# Mutating a helical minibinder against a Micrococcales AMP-binding enzyme

The binder covers a surface made of loops, a bit of strand and a short helical stretch, where exposed hydrophobic side chains sit beside open, glycine-rich backbone. The target is an AMP-binding enzyme from Micrococcales, possibly just one domain of it.

Target sequence: MFIVGGFNVYPAEIENVLRQHPAVNESAVVGVDDELMGSVGRAYVALLHDADPMPGADDLAAFCKTRLANYKVPRSFVIVNDFPRNSTGKVLKSKL

Starting minibinder, 72 residues: SREKREALERLERIYELAKRVGASERAFRFAERVISKIKGDEIDPRYLRDLLDSMLEELERRERRKRRRASQ

Structure prediction before any mutation:
Amino acid sequence: MFIVGGFNVYPAEIENVLRQHPAVNESAVVGVDDELMGSVGRAYVALLHDADPMPGADDLAAFCKTRLANYKVPRSFVIVNDFPRNSTGKVLKSKL
Amino acid sequence: SREKREALERLERIYELAKRVGASERAFRFAERVISKIKGDEIDPRYLRDLLDSMLEELERRERRKRRRASQ
């Protein structure tokens, strides 16, 4: 959970929306500090290798804007090949 | 300007609705911070419209839920 403009935002809600995108394999959302909002969301997104077309950050943002209230929409998207993981395969968000 | 006035009106309504629904102190501090930046011309109010509208929609939803429970 992180706070945007005094409102609670839950990474899992955003991650669930991103999972609905046909090109998205996996995502990890974190809160990052923001001078105005306190925090804003940043989404790290691993795409399916056979995605066609391959979305960019603007495409992912547009997808979220129709499915989430504006304050919940991540302010940045970072396309990654894979995620750092612990020995059980769990994504280590602290290493992003 | 008209955009400045409209943004300040939205923030005033956010403040009043936040009081009614018992929002956290962080919401009030956010509203005060944004009002200060708009009055000081530190931020273009046109870029805030969609953000403030989404916050108003969420607070209005919370108020409707609170009123519905009180009437049951």
């Amino acid at each position: 959970m992180f706070i945007v403009g005094g409102f609670n935002v839950y990474p899992a809600e955003i991650e669930n929306v991103l999972r609905q995108h046909p090109a998205v394999n996996e995502s990890a959302v974190v809160g990052v500090d923001d001078e105005l909002m306190g925090s804003v969301g940043r989404a790290y997104v691993a795409l399916l290798h056979d995605a066609d077309p391959m979305p960019g950050a603007d495409d992912l943002a547009a997808f979220c804007k129709t499915r989430l209230a504006n304050y919940k929409v991540p302010r940045s998207f970072v396309i990654v090949n894979d995620f750092p993981r612990n020995s059980t395969g769990k994504v280590l968000k602290s290493k992003l | 300007s008209r955009e400045k006035r409209e943004a300040l009106e939205r923030l005033e309504r956010i403040y009043e609705l936040a009081k009614r629904v018992g929002a956290s102190e962080r919401a009030f501090r956010f509203a005060e911070r944004v009002i200060s930046k708009i009055k000081g011309d530190e931020i273009d109010p046109r870029y805030l419209r969609d953000l403030l509208d989404s916050m108003l929609e969420e607070l209005e939803r919370r108020e409707r839920r609170k009123r519905r429970r009180a009437s049951q």

Binder helix 2 lies along target Ile3, Gly5, Leu36 and Met37, while helix 3 meets target Gly5, Phe7, Met37 and Ala69 through Tyr71. Each step mutates the current lead, the best design so far, and is compared with it. All structures and binding changes here are computed, and none has been checked by experiment.

## Arg26→Leu and Val34→Phe

The modelled interaction gets much weaker. In helix 2, Arg26 rests against target Ile3 and Val34 against target Leu36, but the variant cannot be placed reliably. Phenylalanine may crowd Leu36, though either mutation could be responsible.

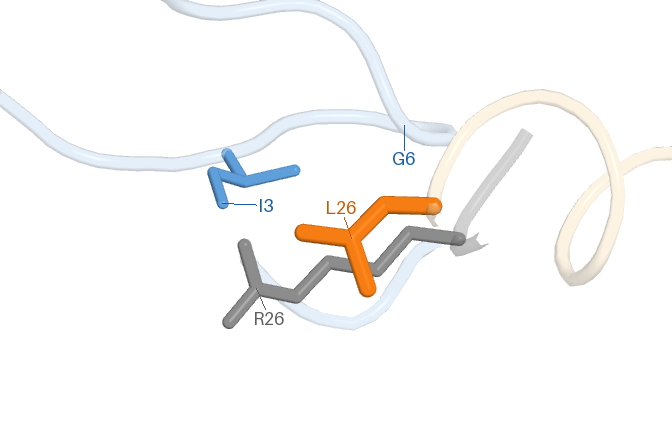
Arg26→Leu near target Ile3 and Gly6, with the old side chain gray, the new one orange and target residues blue. Here and below, any dashes link polar atoms that lie close in one sampled model; the description keeps to bonds found in a majority of the models.

## Ala27→Gln and Leu48→Trp

This variant is expected to be a far weaker binder. Ala27 in helix 2 grazes target Gly5, Gly6 and Phe7, and Leu48 in helix 3 grazes target Leu36. Both replacements are larger and may not fit, but the binding mode becomes too uncertain to tell.

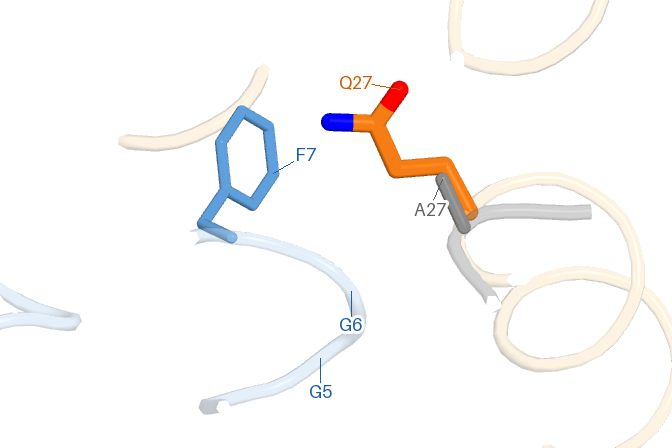
Ala27→Gln beside target Gly5, Gly6 and Phe7.

## Arg33→Ala

The modelled interaction weakens. Arg33 in helix 2 hydrogen-bonds to the backbone of target Leu36, whereas alanine keeps no steady contact. Losing that bond probably matters in this version of the interface.

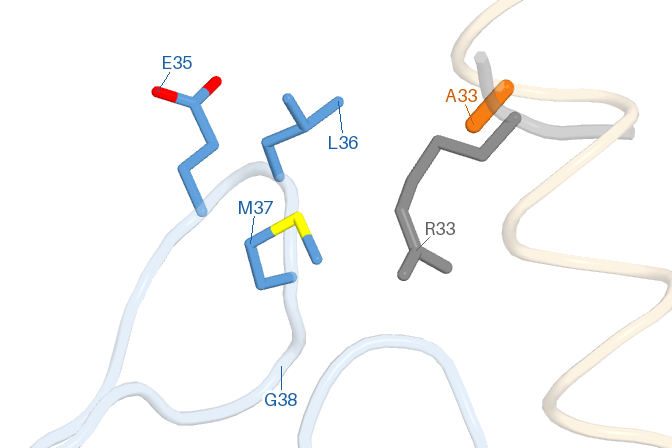
Arg33→Ala beside target Glu35 through Gly38.

## Arg26→Gly

The result is expected to be a stronger binder. Position 26 gives up target Ile3 and only brushes target Gly5 and Gly6. Meanwhile, binder Ala27 settles against target Phe7, and binder loop residue Ile43 against target Leu36. Removing the long side chain may let the helix sit closer. Gly26 joins the current lead.

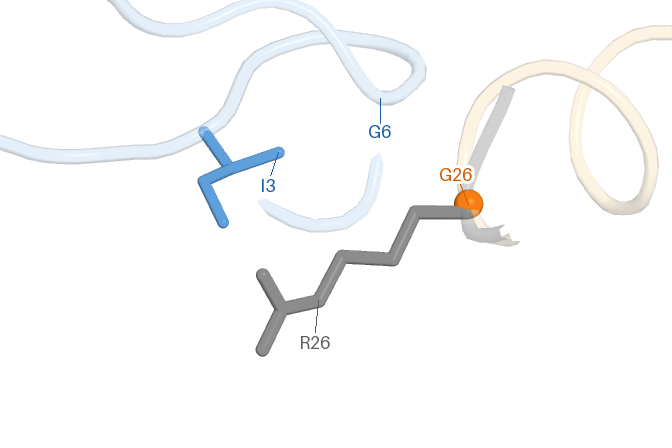
Arg26→Gly near target Ile3 and Gly6.

## Leu48→Phe and Leu51→Glu

Here the modelled interaction gets far weaker, leaving no dependable pose. Leu48 sits at the edge of target Leu36, while Leu51 in helix 3 nestles against target Met37 and Tyr71. Burying a carboxylate there is probably costly, although the bulkier Phe48 may contribute.

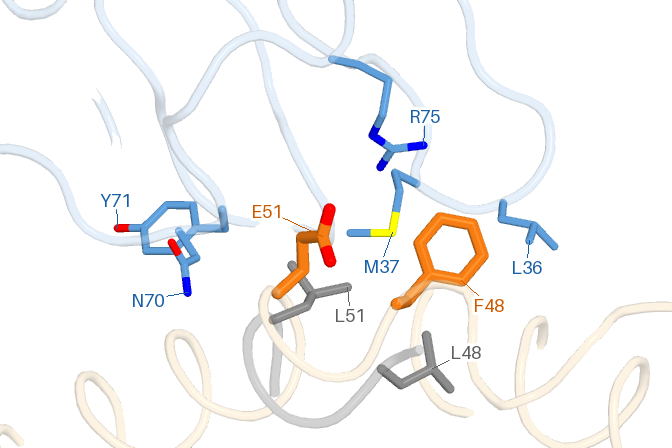
Leu51→Glu and Leu48→Phe with target Leu36, Met37, Asn70, Tyr71 and Arg75.

## Ile43→Met and Leu51→Asn

A weaker binder is expected. Met43 keeps target Leu36 and adds Glu35. Asn51 touches target Leu36 and Met37 and hydrogen-bonds to Arg75, but loses Tyr71. Binder Tyr47 gains a hydrogen bond to target Asp34, while binder Ala27 leaves target Phe7 and binder Ser54 leaves target Ala69. The new polar contacts apparently do not repay the lost packing.

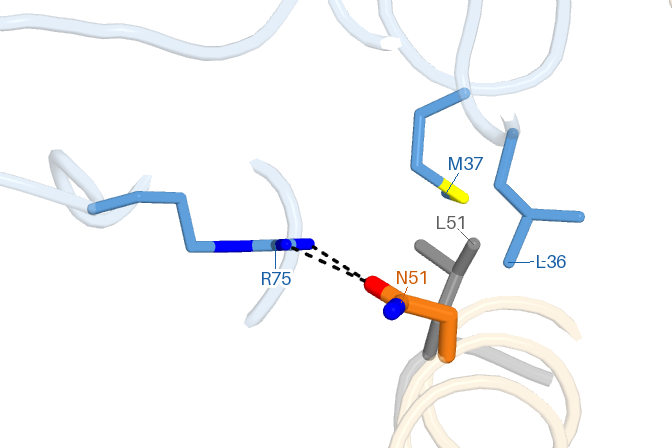
Leu51→Asn with target Leu36, Met37 and Arg75, the old binder overlaid on the new pose.

## Phe30→Asp and Asp50→Asn

The modelled interaction becomes much weaker, and the binder's placement is uncertain. Phe30 in helix 2 covers target Gly5 and Met37, whereas Asp50 in helix 3 only skims target Asn70. A charge replacing the ring on that nonpolar patch is the likelier cause, though neither mutation is tested alone.

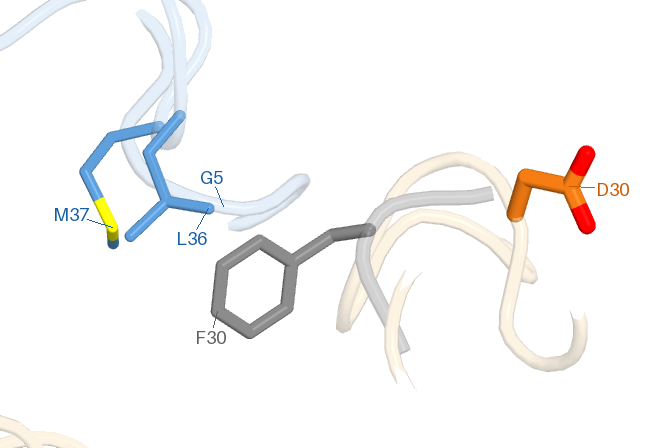
Phe30→Asp near target Gly5, Leu36 and Met37, the variant overlaid on the earlier pose.

## Ile43→Val and Leu59→Tyr

This pair is expected to make a weaker binder. The shorter Val43 hardly reaches target Leu36. Tyr59 in helix 3 still meets target Phe7, and binder Arg62 joins it. However, binder Ala27 loses that ring, and binder Ser24 loses its hydrogen bond to the target Gly6 backbone. The larger tyrosine may be pushing its neighbours away.

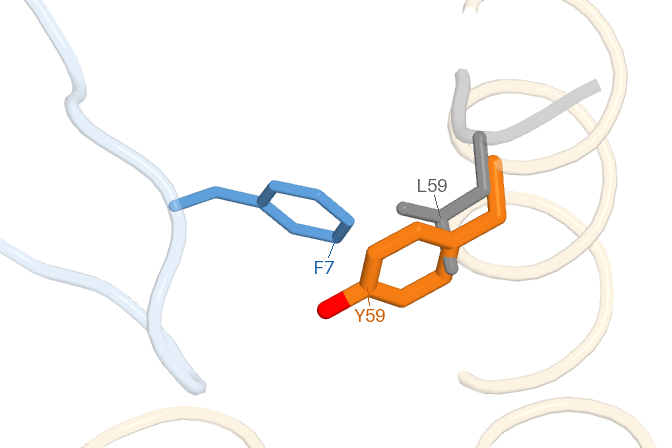
Leu59→Tyr against target Phe7.

## Leu59→Lys

With this mutation alone, the modelled interaction gets much weaker. Leucine lies against target Phe7, while the lysine variant has no trustworthy pose. The ring seems to favor a compact hydrophobic partner here.

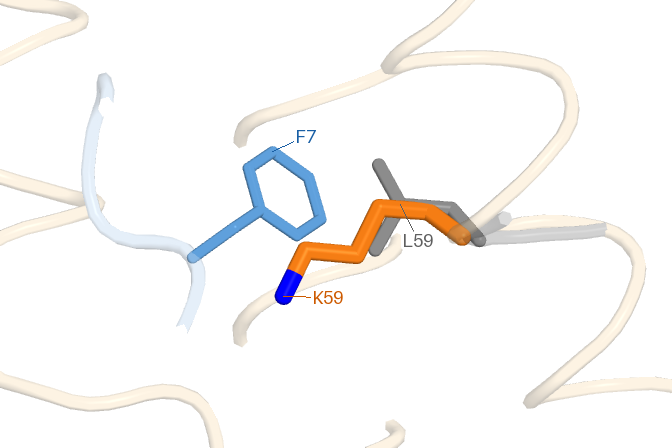
Leu59→Lys beside target Phe7.

## Val34→Ala and Glu63→Leu

The modelled interaction gets stronger. Ala34 has only slight contact with target Leu36, but binder Phe30 and Arg33 now close around that leucine. Binder Lys37 shifts from it to target Glu35, binder Ile43 releases it, and binder Ala27 loses target Phe7. Position 63 in helix 3 has no steady target contact either way. Making room for Leu36 is a plausible explanation, but an indirect effect of Leu63 cannot be excluded. Both mutations are kept.

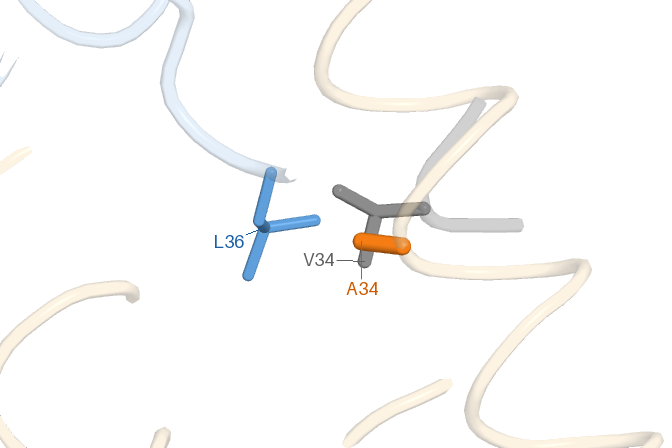
Val34→Ala next to target Leu36.

## Arg33→Lys

The modelled interaction stays about the same. Arg33 now hydrogen-bonds to the backbone of target Glu35 and Leu36. Lysine keeps the Glu35 bond and still leans on Leu36, which seems sufficient. The current lead retains arginine.

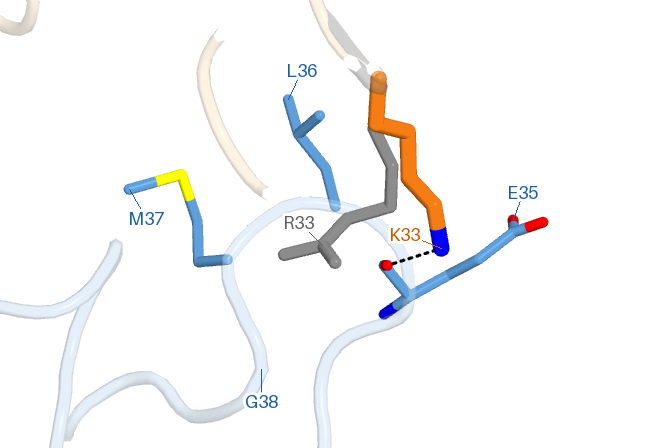
Arg33→Lys beside target Glu35 through Gly38.

## Leu48→Val

This variant is expected to be a weaker binder. Valine loses leucine's light touch on target Leu36, and binder Asp50 comes away from target Asn70. Leu48 may help position helix 3, and valine is both shorter and less suited to helices.

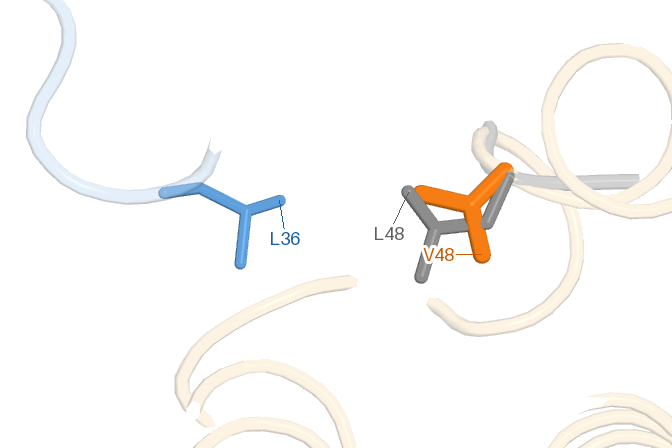
Leu48→Val near target Leu36.

## Ala27→Val and Tyr47→Lys

A stronger binder is expected. Where alanine only grazes the surface, Val27 fits against target Gly6 and Phe7. Position 47 in helix 3 has no steady target contact before or after. A small hydrophobic group filling a gap is the likelier explanation, though the mutations are not separated. Both enter the current lead.

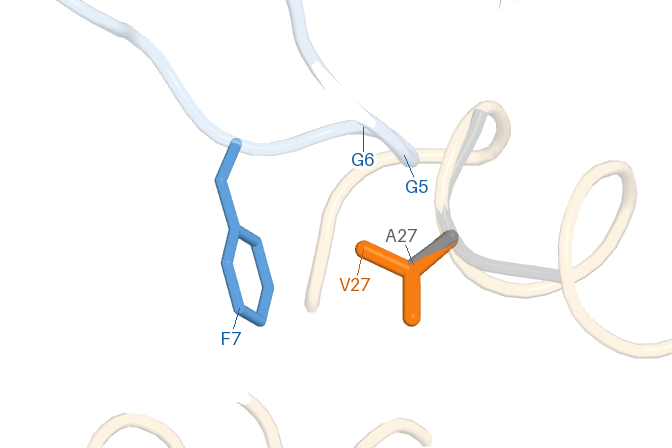
Ala27→Val against target Gly5, Gly6 and Phe7.

## Lys37→Arg

Little changes in the modelled interaction. Binder Lys37 in helix 2 already forms a salt bridge with target Glu35. Arginine keeps it, adds a hydrogen bond to that residue's backbone and touches target Leu36. The shared positive charge may be what counts, and lysine stays.

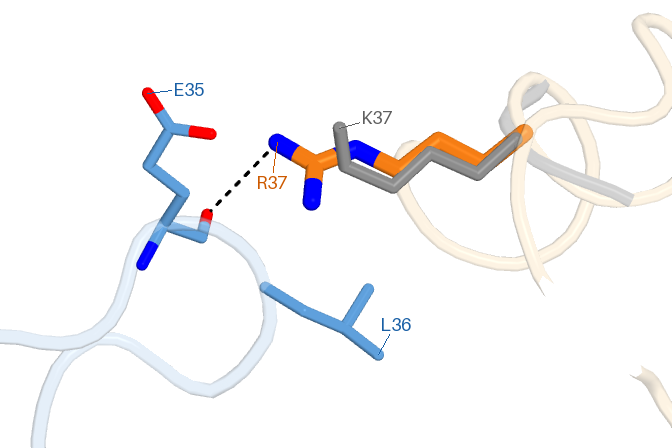
Lys37→Arg with target Glu35 and Leu36.

## Phe30→Met and Arg33→Ala

The modelled interaction is roughly unchanged. Met30 covers target Gly5 and Met37 but not Leu36, and Ala33 gives up arginine's backbone hydrogen bonds. In exchange, binder Ala34 meets target Leu36 and binder Met55 meets target Met37. This repacking may explain why Ala33 is tolerated here, unlike earlier. Neither mutation is kept.

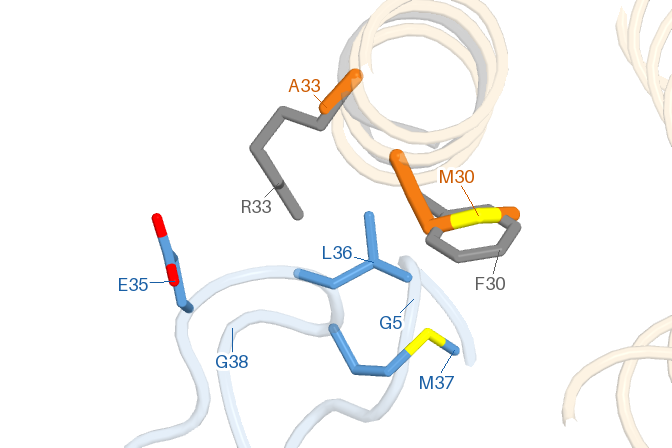
Phe30→Met and Arg33→Ala with target Gly5 and Glu35 through Gly38.

## Ser54→Tyr and Met55→Ile

This design is expected to be a much weaker binder. In helix 3, Ser54 fits against target Ala69 and Asn70 and hydrogen-bonds to the Tyr71 backbone, while Tyr54 keeps only Asn70. Met55 spans target Gly5, Phe7 and Tyr71, while Ile55 reaches only Phe7. Binder Asp50 and Leu51 also lose target Asn70 and Tyr71, respectively. Tyrosine's bulk, isoleucine's shorter reach or both may unseat the helix.

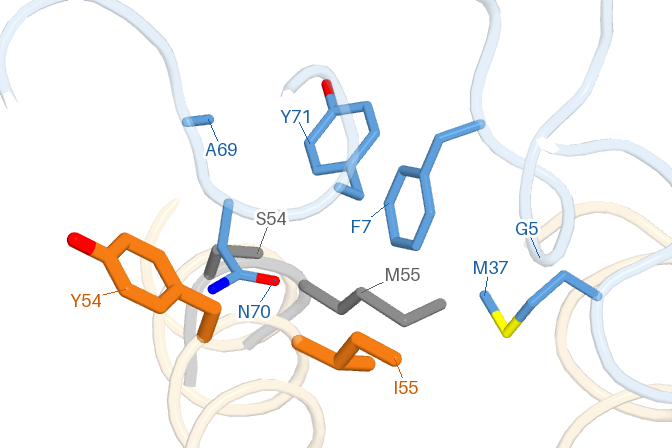
Ser54→Tyr and Met55→Ile with target Gly5, Phe7, Met37 and Ala69 through Tyr71.

## Phe30→Leu and Glu58→Arg

The modelled interaction weakens sharply, and no reliable pose emerges. Phe30 covers target Gly5, Leu36 and Met37, and Glu58 in helix 3 rests on target Phe7. Since methionine is tolerated at 30, the ring itself seems dispensable. Leucine's branched shape or the charge reversal at 58 could be responsible.

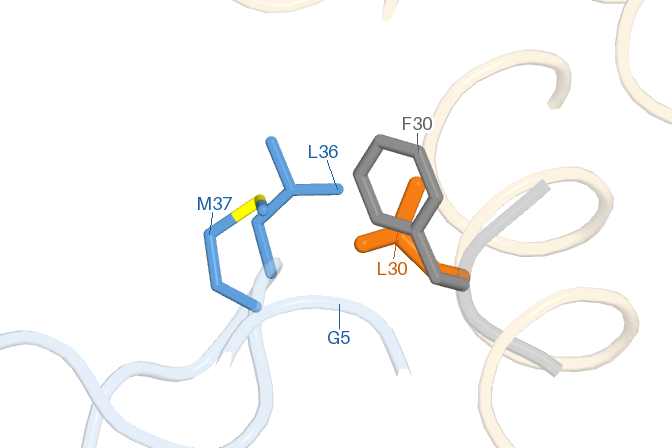
Phe30→Leu near target Gly5, Leu36 and Met37.

## Arg33→Lys and Glu57→Arg

This variant is expected to bind about as well as the current lead. Lys33 again keeps the backbone bond to target Glu35 and the contact with target Leu36. Position 57 in helix 3 has no steady target contact, which probably lets it accept either charge. Neither mutation is kept.

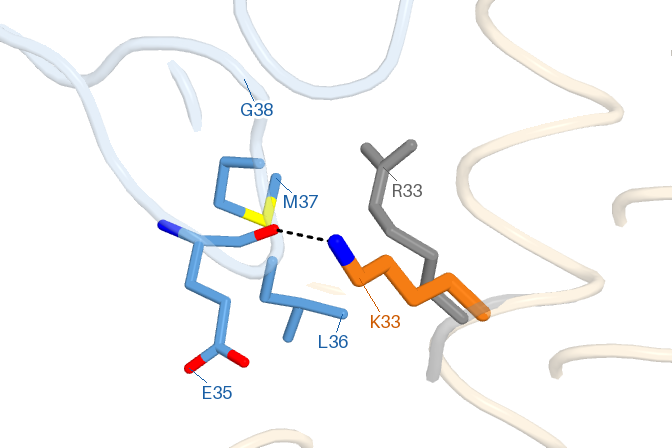
Arg33→Lys beside target Glu35 through Gly38.

## What this target wants from a binder

The best design carries Arg26→Gly, Ala27→Val, Val34→Ala, Tyr47→Lys and Glu63→Leu. It is expected to be a much stronger binder than the starting design, and its interface is predicted with confidence.

Final sequence: SREKREALERLERIYELAKRVGASEGVFRFAERAISKIKGDEIDPRKLRDLLDSMLEELERRLRRKRRRASQ

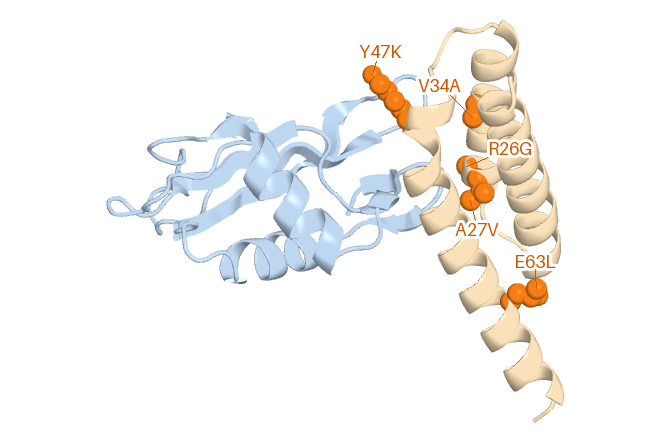
The final complex, with the target pale blue, the binder pale orange and side chains that differ from the start as orange spheres.

The predictions favor a hydrophobic centre: binder Phe30 (or perhaps methionine) over target Gly5 and Met37, Leu51 and Met55 against target Tyr71, and Val27 and Leu59 against target Phe7. Leucine is also preferred at binder position 48, despite its slight contact.

Small binder residues suit the close approaches: glycine at 26, probably alanine at 34 beside target Leu36, and Ser54 bonding to the target Tyr71 backbone. At the rim, binder Ser24 bonds to the target Gly6 backbone. Lysine or arginine serves at binder positions 33 and 37 beside target Glu35, although the need for one at 33 depends on its neighbours.

The predictions argue against charged or polar replacements at binder positions 30, 51 and 59, and against bulky ones at 27, 34, 48 and 54. They also suggest leaving Met55 and Glu58 alone. Apart from Leu59→Lys, these warnings come from paired mutations, so they are less certain for any single position.